# Reading a minibinder interface on a DUF6624 protein

The target, a DUF6624 domain-containing protein from Weeksellaceae: MKKYGYPGKALVGDTLNTAVWYVIQHSELPIIEKYFPLIEQANKKGEVQTRHVAMMKDRMLMYQGKEQIYGTQGAGRLIIDPETHKEEWINFIWPIKNPEKVNELRRSVGIQMPVEEYAKSMEIDYSKKYTIEEIEKLKKKLDLPSIKTF

The starting binder, 68 residues long: MSLAERIKERHRELAEEFGLDPDFGLTFDDGDVVFFMEADDDDGDPDSRTARFYRAFQREVRELLRRR

Here is the predicted structure of the unmutated complex.
């Protein structure tokens, strides 16, 4: 018996807990909101990693139209410039509530990579930082018909 | 085919190539294309499957735009 005293159960349990988190993390907002308290409870029992709780919190905040805490979420959007009618793909880190403390907060939940390095690795232009208000204006640009001639 | 529809098609193809759900990370509604990205559960590892997928998809979208 090499690394684990009871490896099958422990490994299967950890894998199952991560899979449950993964399914909830990638669900629509009502599902995330419904099950987030259970994810928090599982984390207190050591069954869900603290960084995964932080990621789920940020995902909920983003879907709720609020600033995220840990800078774990980004977005890409197809927009249509209302003056030129040119289609443009933009990507960005979703707005962060406290940018000056974000890397300290990330470390506190077990995310070692600074948000700047994360953005660079994902080819997101972090020099372009959006406010929630600016993102809502981008949504209004997307309300333009993609095909005006219909 | 509209640009949004071409993006949807390429996303589905790439997601399946990477072993992901065909609509992983993507939200579509009437003429709207929104792609949500996140730090991977592997501590933001740039070599993870999801990180490679996000980069590949964004490159595909930029290529589709360039061809216009």
């Amino acid at each position: 018996m090499k690394k684990y005293g009871y490896p099958g159960k422990a490994l299967v349990g950890d894998t199952l807990n991560t899979a449950v988190w993964y399914v909830i993390q990638h669900s629509e907002l009502p599902i995330i909101e419904k099950y987030f308290p259970l994810i928090e409870q599982a984390n207190k029992k050591g069954e869900v990693q603290t960084r995964h709780v932080a990621m789920m919190k940020d995902r909920m905040l983003m879907y709720q139209g609020k600033e995220q805490i840990y800078g774990t979420q980004g977005a890409g959007r197809l927009i249509i410039d209302p003056e030129t009618h040119k289609e443009e793909w933009i990507n960005f880190i979703w707005p962060i509530k406290n940018p000056e403390k974000v890397n300290e907060l990330r470390r506190s939940v077990g995310i070692q990579m600074p948000v700047e390095e994360y953005a660079k690795s994902m080819e997101i232009d972090y020099s372009k930082k959006y406010t929630i208000e600016e993102i809502e204006k981008l949504k209004k640009k997307l309300d333009l018909p993609s095909i005006k001639t219909f | 085919m509209s640009l949004a529809e071409r993006i949807k098609e390429r996303h589905r193809e790439l997601a399946e190539e990477f072993g992901l759900d065909p609509d992983f990370g993507l939200t579509f509604d009437d003429g709207d294309v929104v792609f949500f990205m996140e730090a991977d559960d592997d501590d933001g590892d740039p070599d993870s499957r999801t990180a490679r997928f996000y980069r590949a998809f964004q490159r595909e979208v930029r290529e589709l735009l360039r061809r216009r």

The binder's second strand pairs with the target's backbone from T72 to L78, beside target helices bearing Q25, H26, R59, M62 and Y63. Its second helix lies across the target's W89, N91, M122 and E123.

All structures and binding outcomes here are computed by modelling the interface, and none is measured. Each round mutates the running best, initially the starting binder.

## The pairing strand and second helix

Round 1. Binder E38 hydrogen-bonds to target Q25 and H26 and forms a salt bridge with target R59. Binder D40 grazes target M55, and V61 rests on target W89. True or false: relative to the running best, E38Q/D40E/V61I would favor binding?

Prediction: False; binding would be about the same, so the running best stays. The binder repositions, with Q38 hydrogen-bonding to target Q25 and Q73, I61 still on W89 and E40 free. A neutral polar side chain may be able to stand in for the glutamate.

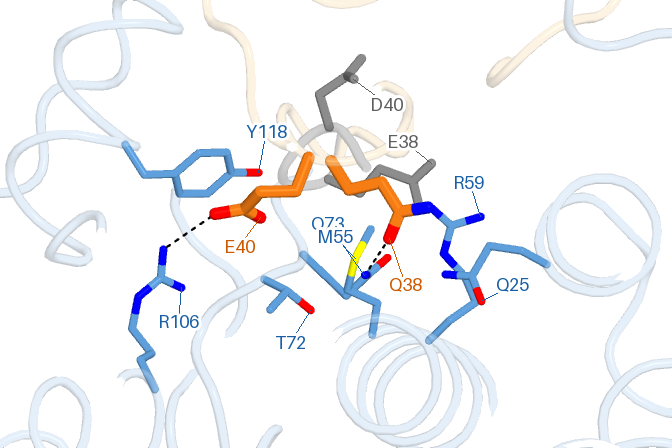
E38Q and D40E near target Q25, M55 and Q73, with old side chains gray, new ones orange and target residues blue. Each close-up shows one of several predicted models, with close polar atoms joined by dashes; a bond that most other predictions lack is treated as absent in the text.

Round 2. In the second helix, binder A51 brushes target M122, while Q58 hydrogen-bonds to target N91 and the M122 backbone. Would the A51M/Q58N variant outcompete the running best for the target?

Prediction: Yes, plausibly it would, and both mutations carry forward. M51 lies against target S121 and M122, and N58 hydrogen-bonds to W89 and N91, although binder R62 loses its salt bridge to target E123. Added nonpolar contact or the shorter amide's fit could be responsible.

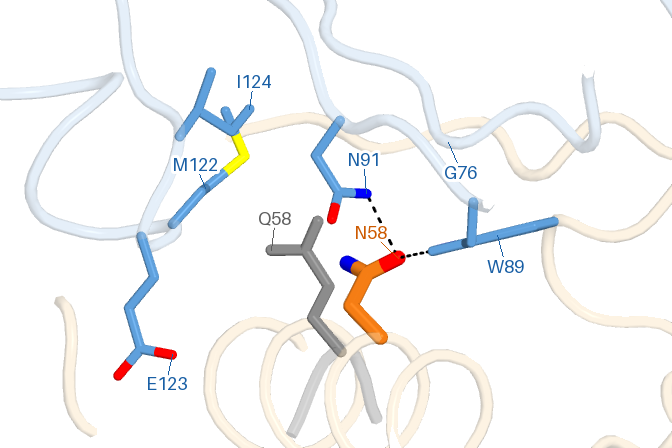
Q58N beside target W89, N91 and M122.

Round 3. Binder R62 now hydrogen-bonds to target N91. Would R62K leave the binder binding any differently from the running best?

Prediction: Yes, more strongly, and K62 is kept. Lysine preserves the N91 bond and also leans on target W89, probably because its slim chain settles against the ring more easily.

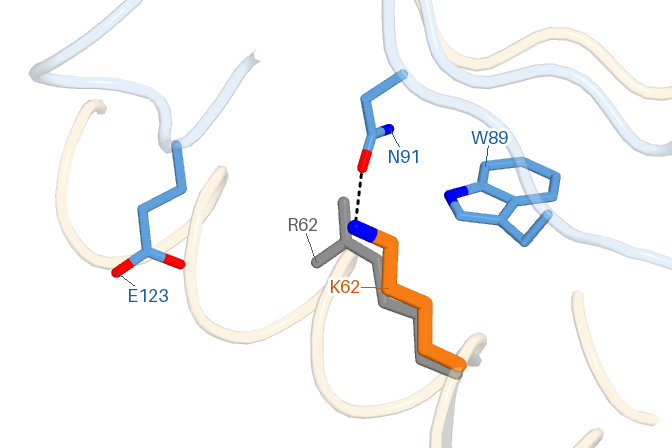
R62K with target W89, N91 and E123.

Round 4. Binder F35 pairs with the backbone of target G76 and nestles against G76 and W89. Suppose F35W were introduced. What would happen to binding?

Prediction: It would probably weaken. W35 retains the backbone bond and W89 contact, but binder N58 loses its hydrogen bond to W89. The larger ring may crowd this spot.

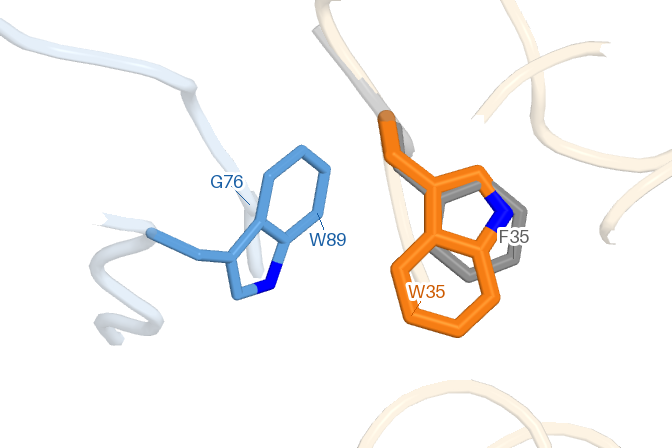
F35W next to target G76 and W89.

Round 5. Binder F36 covers target M62 and Y63, and F57 in the helix meets target W89. True or false: F36V/F57M would favor binding over the running best?

Prediction: False; it would strongly disfavor binding. V36 touches target R59 and M62 but misses Y63, and M57 makes no lasting contact. Both swaps give up contact between aromatic rings, and either could account for the loss.

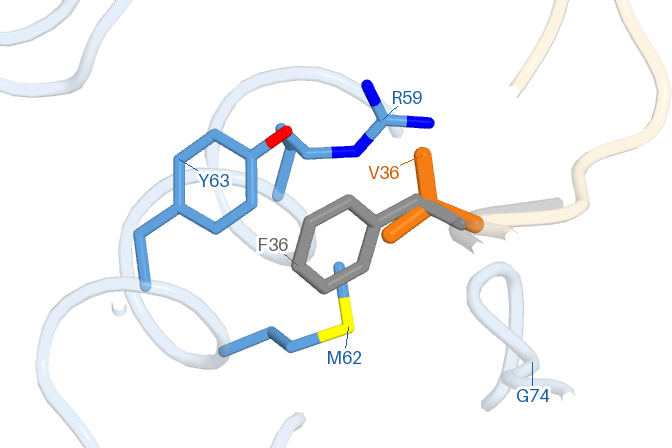
F36V among target R59, M62 and Y63.

Round 6. Binder D32 forms a salt bridge with target R77, and E38 bonds to target Q25, H26 and R59. Would D32E/E38G outcompete the running best?

Prediction: No, plausibly it would lose. The binder moves, and glycine makes none of the glutamate's side-chain bonds. E32 keeps the R77 bridge but approaches target D143, so charge repulsion may contribute too.

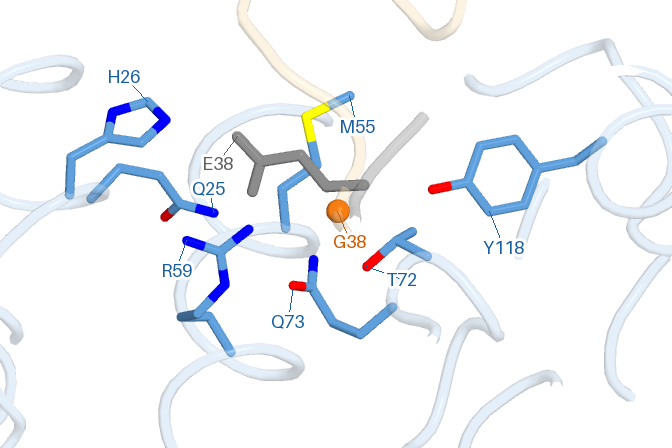
E38G near target Q25, H26 and R59.

Round 7. Binder E38 sits among those same polar partners, while L65 in the helix contacts target L78, E87, E88 and W89. Would E38L/L65Y change binding relative to the running best?

Prediction: Yes, it would bind far more weakly. L38 touches target H26, but its side chain offers no hydrogen bonds or charge. Y65 keeps most of leucine's neighbors, making the greasy residue in a polar site the likelier, though unproven, cause.

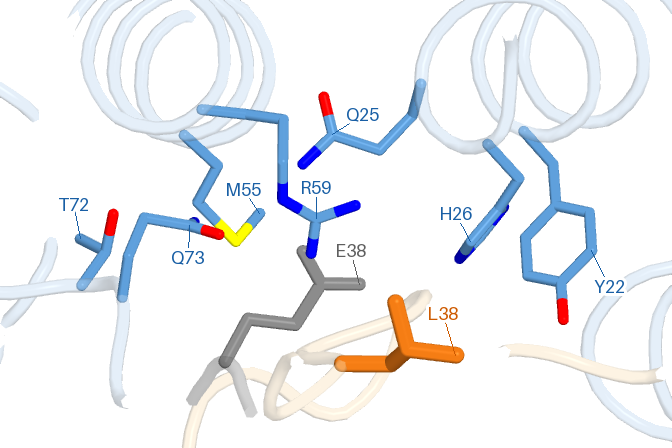
E38L facing target Q25, H26 and R59.

Round 8. Binder M37 pairs with the backbone of target G74 and lies over G74, A75 and M122. Suppose M37T were introduced. How would binding respond?

Prediction: It would probably weaken greatly. The strand slips out of register, with binder V33 replacing F35 as the partner of target G76. Methionine's long nonpolar chain seems to hold the strand in place as a short, branched threonine cannot.

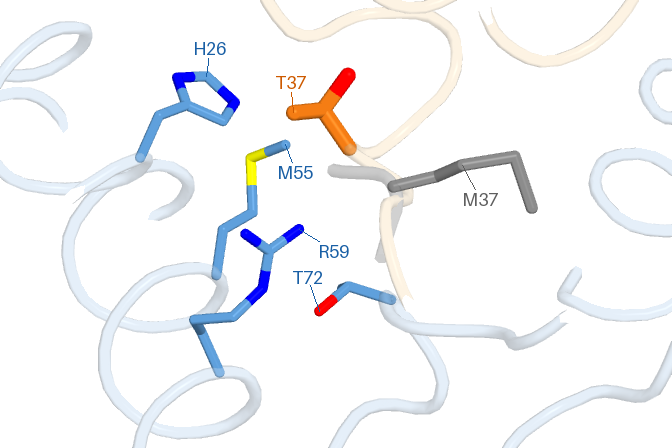
M37T near target H26, M55, R59 and T72, with the old binder overlaid on the new pose.

Round 9. Binder S2 skims target F150, D32 pairs with target R77, and F57 rests against target W89. True or false: S2K/D32M/F57I would favor binding over the running best?

Prediction: False; it would sharply disfavor binding. In an altered pose, M32 trades the salt bridge for contact with target L78, while K2 and I57 hold nothing. Losing the charge pair, the aromatic contact or both could explain it.

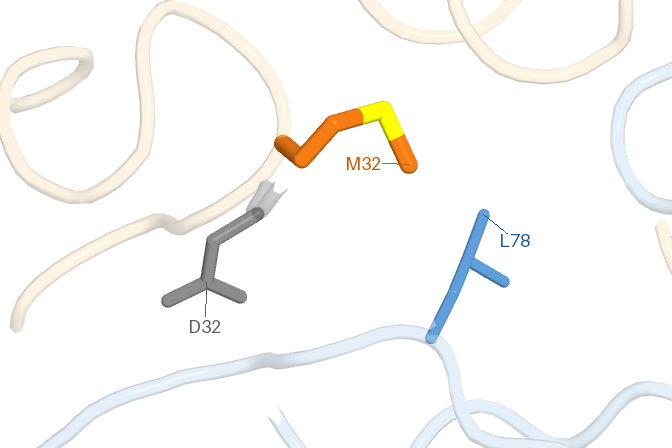
D32M beside target L78, with the old binder overlaid on the new pose.

Round 10. Binder E38 reaches target Q25, H26, M55 and R59. Would E38V outcompete the running best?

Prediction: No, plausibly it would lose by a wide margin. Valine makes only glancing contacts, and the displaced strand loses its backbone bonds to target G74 and G76. This lone mutation suggests that polar bonds from position 38 help anchor the whole strand.

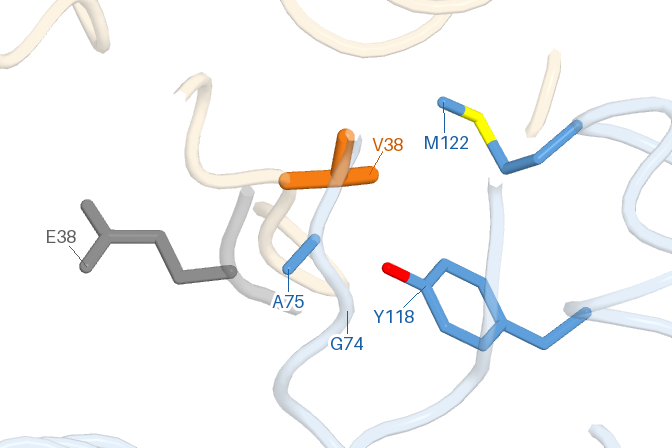
E38V near target G74, A75 and Y118, with the old binder overlaid on the new pose.

Round 11. Binder V34 only brushes target A75, G76 and R77. Would V34G bind any differently from the running best?

Prediction: Yes, more weakly. G34 is similarly peripheral, so contacts do not explain the drop. Valine favors strands, and flexible glycine may loosen this one.

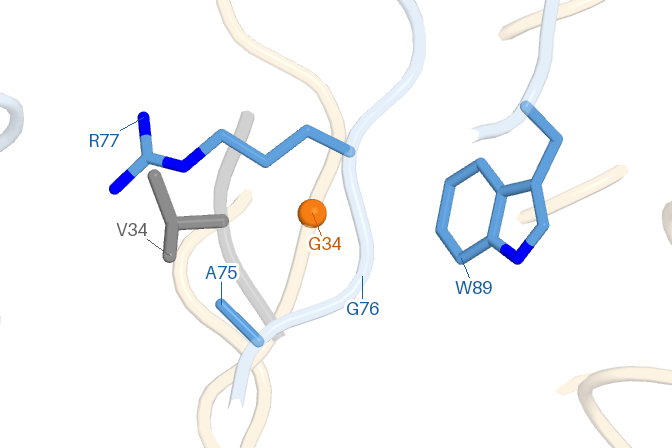
V34G alongside target A75, G76, R77 and W89.

## The loops and their neighbors

Round 12. Binder D41, in the loop after the pairing strand, has no consistent target partner. Suppose D41E were introduced. What would happen to binding?

Prediction: Probably little change, and the running best stays. E41 reaches target W21 and H52 and makes a backbone hydrogen bond to target R51. Binder A39 meanwhile leaves target Y118, perhaps cancelling any gain.

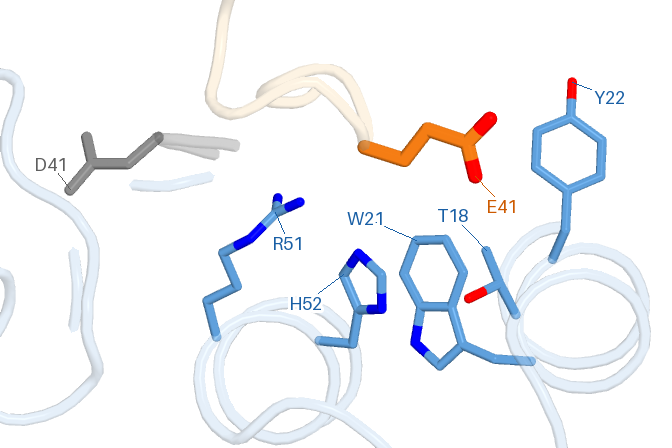
D41E near target W21, R51 and H52, with the old binder overlaid on the new pose.

Round 13. Binder G31, just before the strand, shares a backbone hydrogen bond with target L142. Binder R59 forms a salt bridge with target E123. True or false: G31W/R59F would favor binding over the running best?

Prediction: False; it would heavily disfavor binding. W31 touches target I147 instead, F59 finds no partner, and binder R55 loses its hold on target S121 and E123. The loop may need glycine's flexibility, or E123 its positive partner.

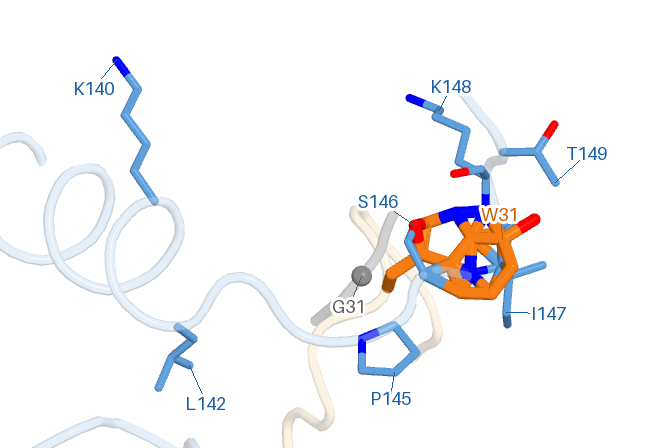
G31W near target L142 and I147.

Round 14. Binder T27, in the first strand, has no stable target contact. Binder F35 sits against target G76 and W89, and loop residue A39 touches target Y118. Would T27R/F35L/A39F outcompete the running best?

Prediction: Yes, plausibly it would, and all three carry forward. F39 lies against target T72 and Y118 and makes a backbone bond to T72. L35 keeps the G76 bond and W89 contact, while R27 just grazes target E28 and Y63. The added ring may secure the strand's end, but its contribution is not isolated.

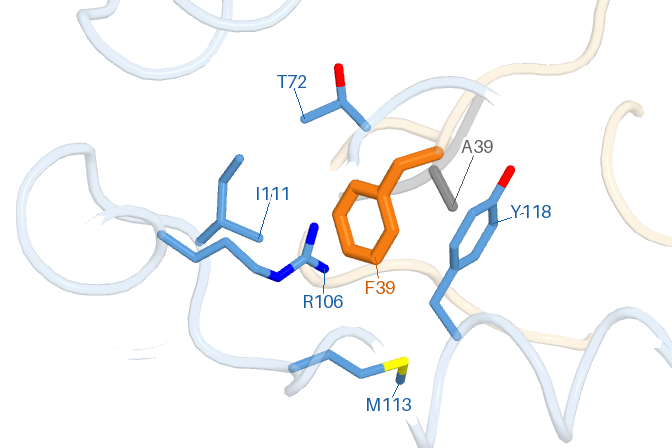
A39F with target T72, M113 and Y118.

Round 15. Binder D40, next along the loop, has no regular target partner. Would D40E bind any differently from the running best?

Prediction: No, essentially no differently, so D40 stays. E40 reaches target M55, but an acid probably gains little from touching a nonpolar side chain.

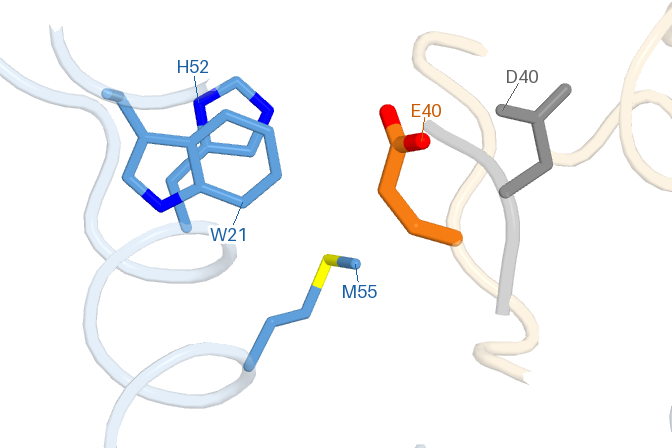
D40E near target W21, H52 and M55.

## The helix face, adjoining loop and strand

Round 16. Binder N58 hydrogen-bonds to target W89 and N91. Suppose N58V were introduced. What would become of binding?

Prediction: It would probably weaken severely. Valine's side chain can make neither bond, and binder K62 also loses both W89 and N91. The amide appears to organize a small polar network.

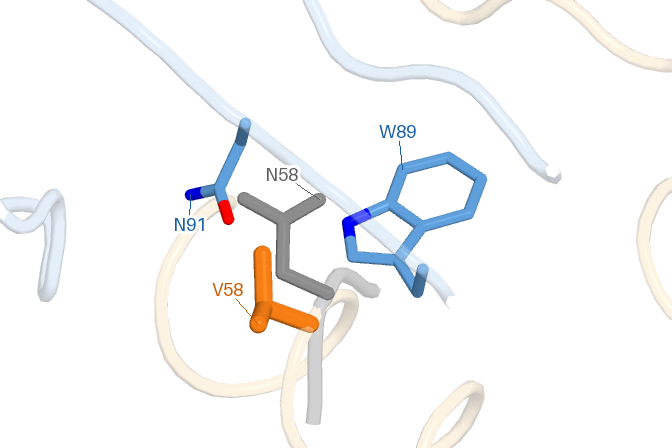
N58V opposite target W89 and N91.

Round 17. Binder loop residues D40 and D43 both lack persistent target contacts. True or false: D40E/D43P would favor binding over the running best?

Prediction: False; it would disfavor binding. E40 skims target M55 and P43 stays free, so contacts offer no explanation. Since D40E alone looks neutral, proline is the likely cause, perhaps by constraining the loop.

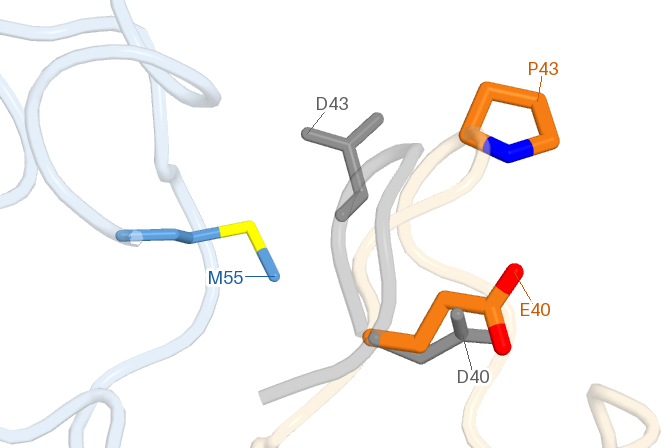
D40E and D43P with target M55, the old binder overlaid on the new pose.

Round 18. Binder M37 lies along target G74 and A75, and E38 bonds to target Q25, H26 and R59. Would M37S/E38Y outcompete the running best?

Prediction: No, plausibly it would lose heavily. The binder shifts, leaving both new residues only faintly in touch with the target. Serine is probably too small to replace methionine, and tyrosine ill suited to the glutamate's site, as separate mutations at these positions also suggest.

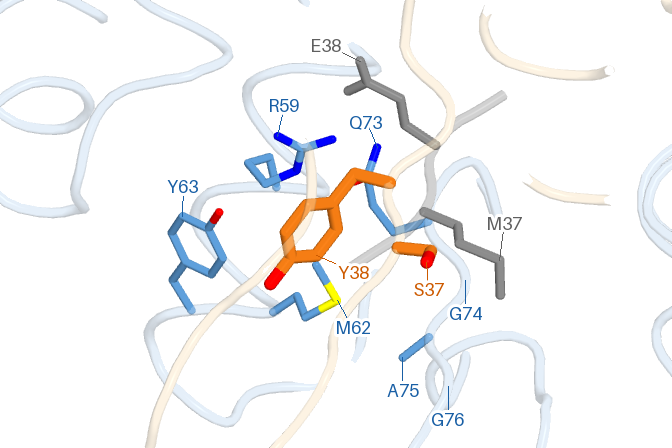
M37S and E38Y near target R59, Q73, G74 and A75.

## What the target wants

The overall best comes from round 14, carries T27R/F35L/A39F/A51M/Q58N/R62K, and is predicted to bind far better than the start, with a confidently modelled interface.

Its sequence: MSLAERIKERHRELAEEFGLDPDFGLRFDDGDVVLFMEFDDDDGDPDSRTMRFYRAFNREVKELLRRR

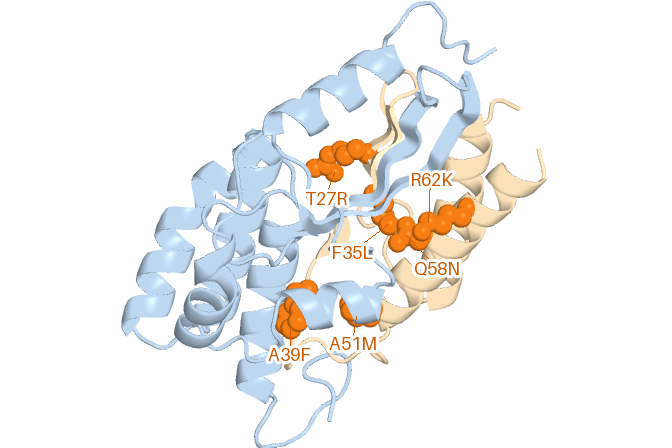
The final complex, with the target pale blue, the binder pale orange and side chains that differ from the start as orange spheres.

The predictions favor a strand whose binder positions 33, 35, 37 and 39 pair with the backbone of target L78, G76, G74 and T72. Position 37 suits a long nonpolar methionine. Position 38 needs a hydrogen-bonding side chain, glutamate or possibly glutamine, toward the target's Q25 region. With support only from combined mutations, the predictions also favor an acid at 32, leucine at 35, and phenylalanine at 36 and 39.

On the helix, they favor asparagine at 58 and lysine at 62 against target W89 and N91. Less certainly, they favor methionine at 51 on target M122, phenylalanine at 57 and leucine at 65 around target W89, and arginine at 59 opposite target E123.

The modelled outcomes argue against nonpolar residues at binder positions 38 and 58, short polar ones at 37, tryptophan at 35, glycine at 34 and probably proline at 43. Lengthening the loop acids at 40 or 41 adds contact but no predicted benefit.